Scientist: The target is a MerR HTH family regulatory protein from an unclassified Bacillus, possibly just one domain: MNISKKNWKIGELAKQTGLSIRTLHHYDQIGLLSPSMYTESGHRIYNEIDIAKLQQIMSLKQLDFSLEKIKEVIENQDFDPIELDVSLRELAFPF

The starting minibinder is: PPKPNEIIRLRFRFELAEDGIHLTVRVRMFRANGSVSERVFSGPMKDYPAFLREVKREAKEAAAQ

Colleague: All structures and binding outcomes here are computed, not measured.

Scientist: Would a design with F to Y at position 14, A to G at 17 and S to A at 42 be preferred over the starting sequence?

Colleague: No, the starting sequence is predicted to bind better and remains the parent. On the binder's first strand, Y14 keeps phenylalanine's contacts with target Q55, Q56 and L84, and adds a hydrogen bond to S59. Positions 17 and 42 make no lasting contact, so the interface doesn't explain the loss.

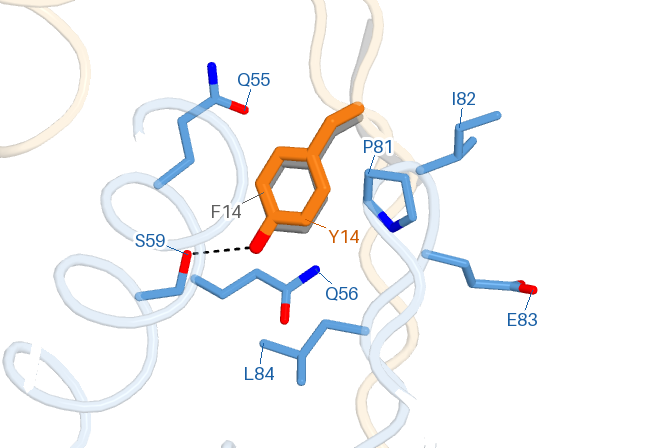
F to Y at position 14 near target Q55, Q56 and S59, with the old side chain gray, the new orange and the target blue. Only one of the repeated predictions is pictured each time, with dashes for its possible hydrogen bonds; the text counts only contacts that most of the models share.

Scientist: True or false: F to V at position 12, R to Q at 13 and E to Q at 18 would outperform the parent sequence.

Colleague: False, it is predicted to underperform. Valine keeps the first strand's backbone bond to target L84, but loses the ring's contacts with S59, L63 and L84. Binder Q13 gives up a salt bridge to target E83, while loop residue Q18 only grazes the target. Lost packing and lost charge pairing could both contribute.

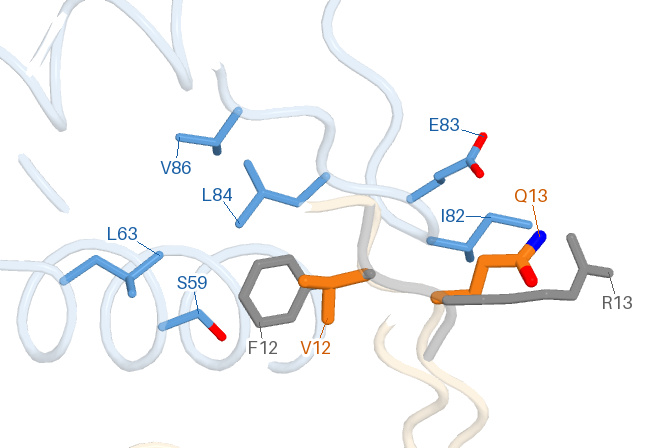
F to V at position 12 and R to Q at 13, near target L63, E83 and L84.

Scientist: Does K to R at position 56 leave binding unchanged?

Colleague: Yes, essentially, in the prediction, so the parent sequence stays. Either residue on the binder's helix forms a salt bridge with target D64. Arginine also reaches target Q62, without evident benefit.

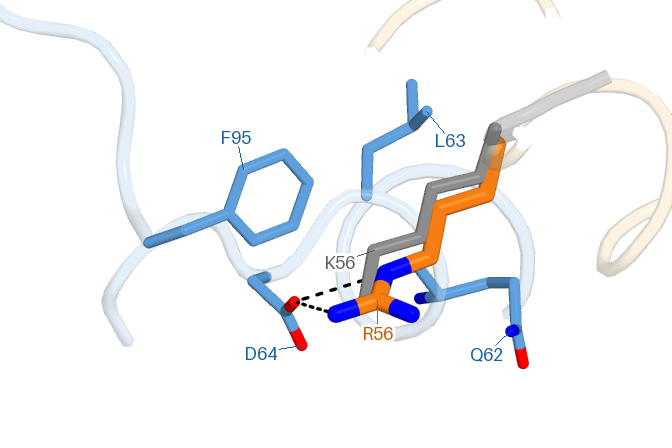
K to R at position 56, near target Q62 and D64.

Scientist: Should L to K at position 10 be considered a downgrade?

Colleague: No, it is a predicted lateral move and isn't kept. This first-strand residue loses target L88 but retains L63 and the backbone bond to V86. Lysine's long carbon chain may partly replace leucine, and it gains a hydrogen bond to target Q62.

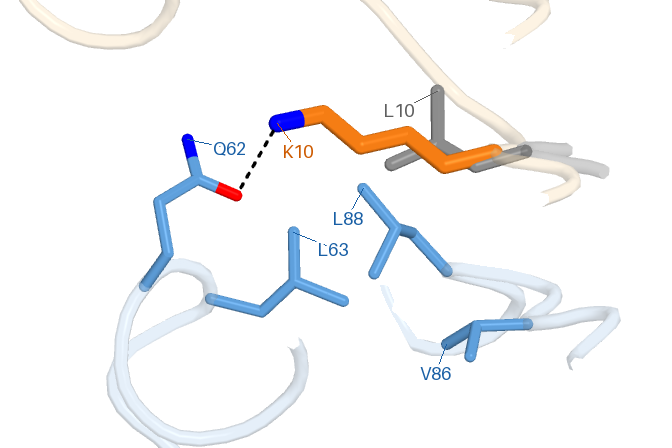
L to K at position 10, near target Q62, L63 and L88.

Scientist: Briefly: L to M at position 52 and binding?

Colleague: It improves predicted binding, giving a new parent sequence. From the binder's helix, leucine rests against target S59 and Q62. Methionine, longer and more flexible, also reaches L63, and that extra hydrophobic contact probably explains the gain.

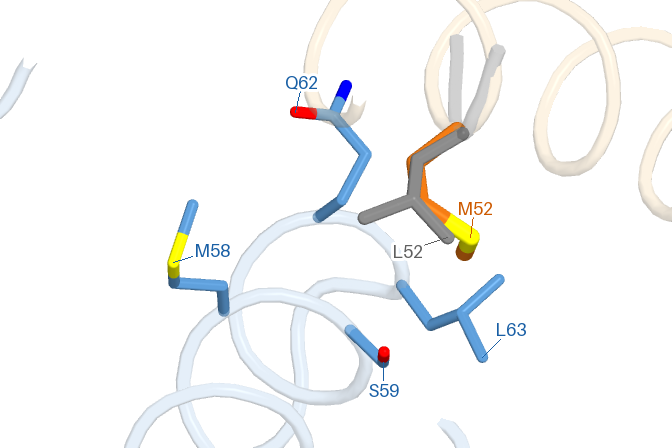
L to M at position 52, near target S59, Q62 and L63.

Scientist: Say we engineer in K to Y at position 3, F to D at 12 and D to M at 19. Gain, loss, or no real change?

Colleague: A large predicted loss. The binder shifts, and D12 hydrogen-bonds to target Q55 and Q56 instead of covering L63 and L84. In the binder's loops, Y3 loses target F95 and M19 only brushes Q16. Replacing a packed ring with a charge is my main suspect, though it isn't isolated.

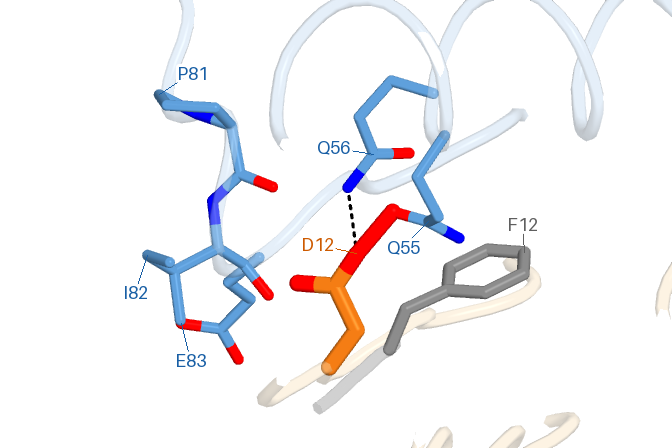
F to D at position 12 near target Q55 and Q56, with the old binder overlaid on the new pose.

Scientist: Would L to F at position 10, R to P at 13 and A to D at 64 be preferred?

Colleague: No, the parent sequence has better predicted binding. Binder F10 newly reaches target F93 and F95, but binder F12 loses L63 and F14 loses L84. Proline lacks a backbone NH and may distort the strand at 13. The binder's D64, at the helix end, makes no lasting contact.

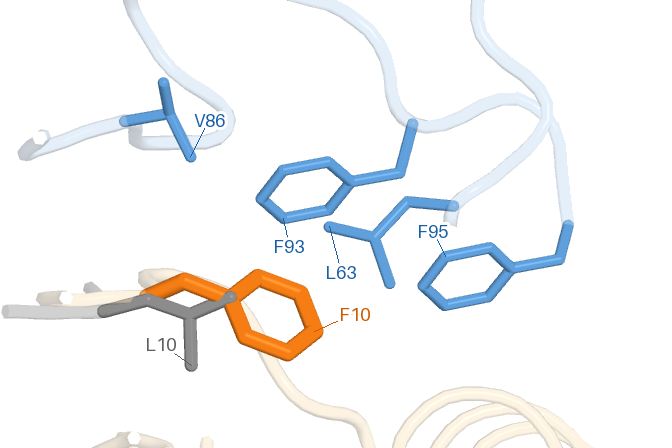
L to F at position 10, near target L63, V86, F93 and F95.

Scientist: True or false: F to R at position 14, A to L at 59 and K to E at 60 would outperform the parent sequence.

Colleague: True, by prediction, and all three carry forward. The first strand slides by two residues, so binder I8 pairs with target V86 and binder E6 with L88. R14 trades phenylalanine's contacts with target Q56 and L84 for hydrogen bonds to Q55 and the P81 backbone. On the helix, previously unengaged position 59 now meets target L88 and F93, while E60 touches F93 despite sitting near the like-charged D64. The credit can't be divided.

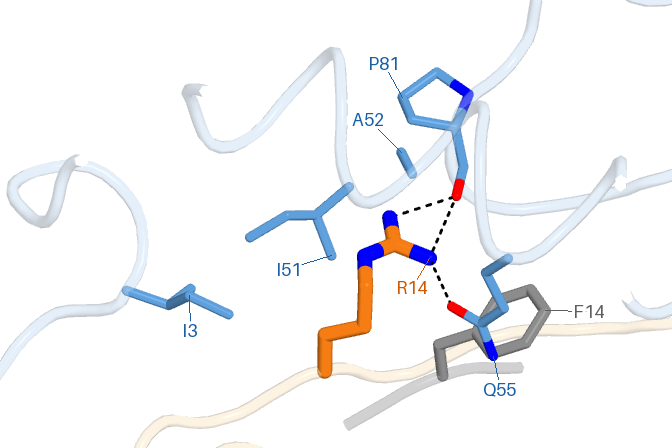
F to R at position 14 near target A52, Q55 and P81, with the old binder overlaid on the new pose.

Scientist: Do P to Q at position 2, I to T at 7 and R to L at 53 leave binding unchanged?

Colleague: Yes, predicted binding is about level, and the parent sequence stays. Binder Q2 loses proline's contacts with target L88 and F93, while T7 on the strand settles against V86. Helix position 53 only skims target Q62 either way. Small gains and losses may cancel.

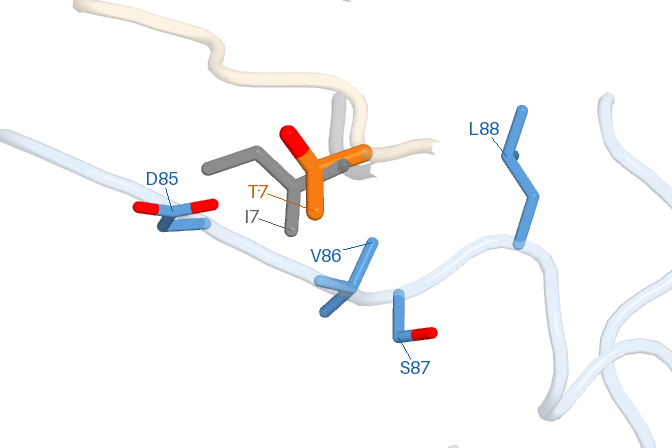
I to T at position 7, near target D85, V86 and L88.

Scientist: Is a design with E to Y at position 6, I to V at 8 and R to I at 14 a downgrade?

Colleague: Yes, a predicted downgrade. The strand returns to its earlier pairing, with binder V8 opposite target L88 and loop residue Y6 disengaged. V8 lacks isoleucine's packing with target L63 and V86, and I14 loses the hydrogen bonds to Q55 and P81. Either loss could matter.

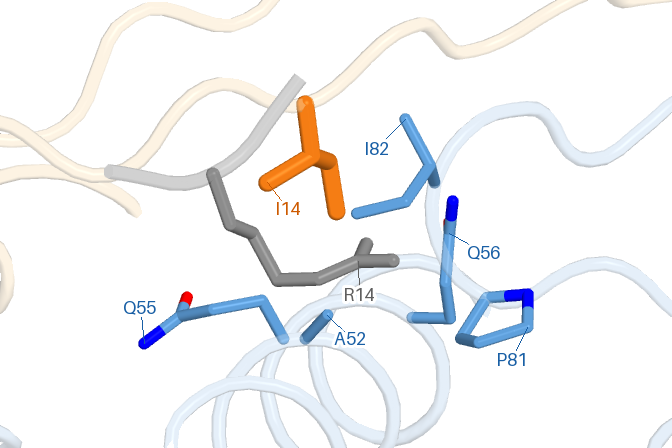
R to I at position 14 near target Q55, P81 and I82, with the old binder overlaid on the new pose.

Scientist: Briefly: P to K at position 4, N to S at 33, M to A at 45, and binding?

Colleague: They improve predicted binding and join the parent sequence. In the loops, position 4 still touches target R89 and 33 stays clear. On the helix, A45 keeps target T17 but releases I51 and Q55. Binder R14 now reaches I51, perhaps using the vacated room, and binder P2 gains a backbone hydrogen bond to R89. No single change is isolated.

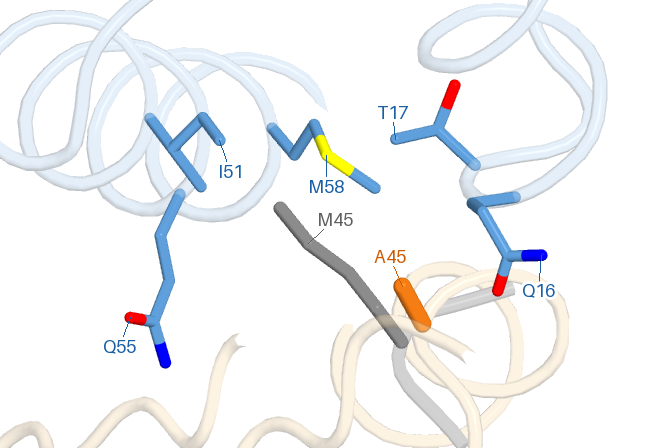
M to A at position 45, near target T17, I51 and Q55.

Scientist: Say we engineer in R to L at position 14. Gain, loss, or no real change?

Colleague: A large predicted loss. Leucine still touches target A52 and Q55 but cannot make arginine's side-chain hydrogen bonds. The strand slips back to its original pairing, and binder P2 loses target L88 and R89. This lone change suggests that arginine anchors the newer arrangement.

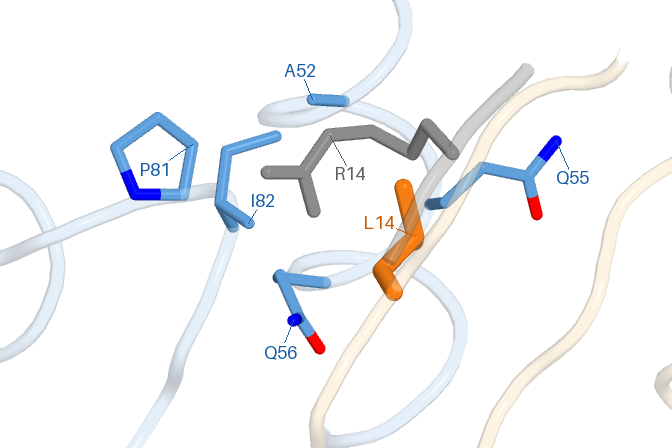
R to L at position 14 near target A52, Q55 and P81, with the old binder overlaid on the new pose.

Scientist: Would P to Q at position 2, I to N at 7 and G to V at 20 be preferred?

Colleague: No, the parent sequence is predicted to bind far better. Binder Q2 abandons target L88, R89, F93 and F95, and N7 loses D85. V20, on the second strand, only grazes target W8 but may strain a backbone suited to glycine. Q2 was tolerated earlier, when proline was less engaged, so it can't simply take the blame.

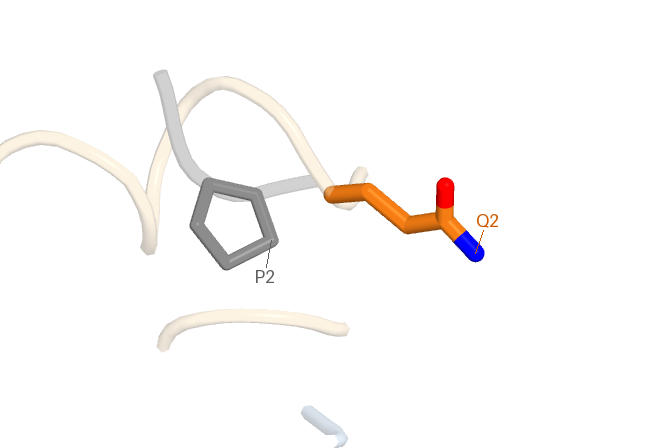
P to Q at position 2, with the old binder overlaid on the new pose and no target residue close enough to draw.

Scientist: True or false: R to Q at position 13, R to E at 14 and T to D at 24 would outperform the parent sequence.

Colleague: False, it is predicted to underperform badly. Binder E14 keeps only target A52, losing I51 and the bonds to Q55 and P81. Glutamate is shorter and cannot donate hydrogen bonds as arginine does. On the second strand, D24 loses a backbone bond to target Q55, while position 13 had little contact to lose.

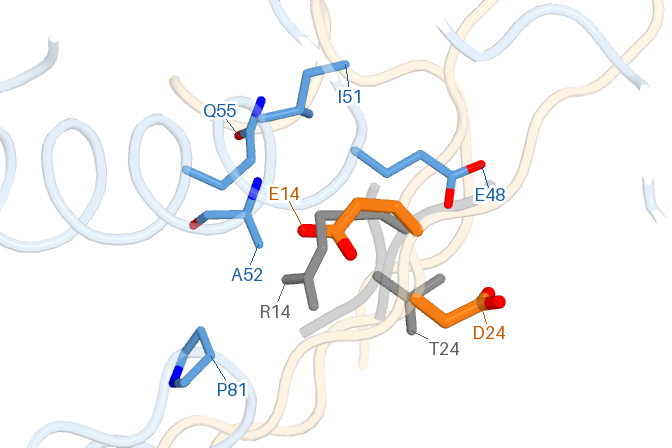
R to E at position 14 and T to D at 24, near target A52, Q55 and P81.

Scientist: Do P to Q at position 2, L to W at 10 and F to K at 12 leave binding unchanged?

Colleague: No, predicted binding falls sharply, and no reliable pose emerges. In the parent sequence, L10 pairs with target L84, and F12 nestles among Q55, Q56, I82 and L84. A charge there, bulk at 10 or the lost proline could each hurt.

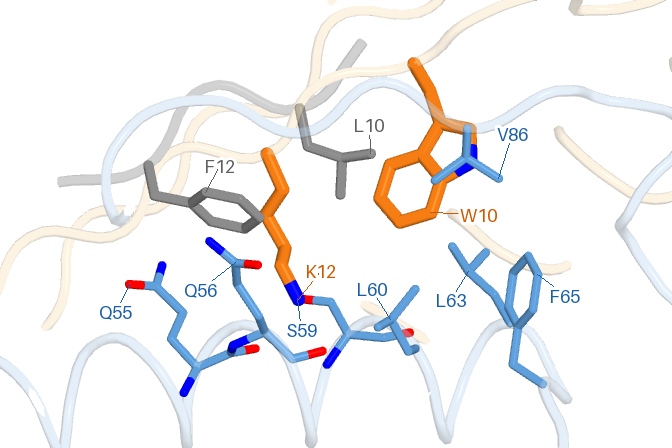
F to K at position 12 and L to W at 10 near target Q56, S59 and L63, with the variant overlaid on the earlier pose.

Scientist: Is a design with E to Y at position 6, F to D at 12 and Y to H at 48 a downgrade?

Colleague: Yes, a large predicted downgrade, with the binder's placement too uncertain to read new contacts. It removes the F12 ring and shrinks helix residue Y48, which touched target Q55 and M58 and hydrogen-bonded to S59. Binder E6 had paired with target L88. Lost aromatic packing is a plausible cause.

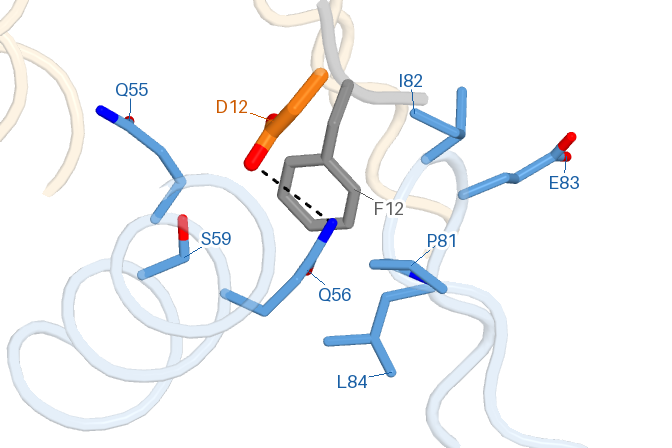
F to D at position 12, near target Q55, Q56, I82 and L84.

Scientist: Which design comes out best?

Colleague: The one with K4, R14, S33, A45, M52, L59 and E60, predicted with a confident interface to bind far better than the start: PPKKNEIIRLRFRRELAEDGIHLTVRVRMFRASGSVSERVFSGPAKDYPAFMREVKRELEEAAAQ

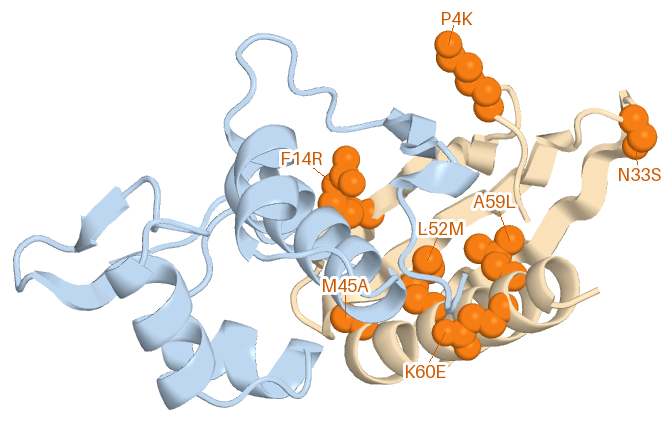
The final complex, target pale blue and binder pale orange, with side chains that differ from the start as orange spheres.

Scientist: What does this target want from a binder?

Colleague: The predictions favor a strand whose positions 6, 8, 10 and 12 pair with target L88, V86, L84 and I82. They favor arginine at binder 14, hydrogen-bonding to target Q55 and P81, and phenylalanine at 12, although that was only ever replaced alongside other changes.

On the binder's helix, they favor methionine at 52 against target L63, and accept lysine or arginine at 56 opposite D64. The best design also has small A45, aromatic Y48, and L59 and P2 against target L88 and F93, though their separate contributions are unresolved.

They disfavor small or charged residues at 12, and aliphatic or acidic replacements for R14. Extra contacts alone don't ensure better predicted binding.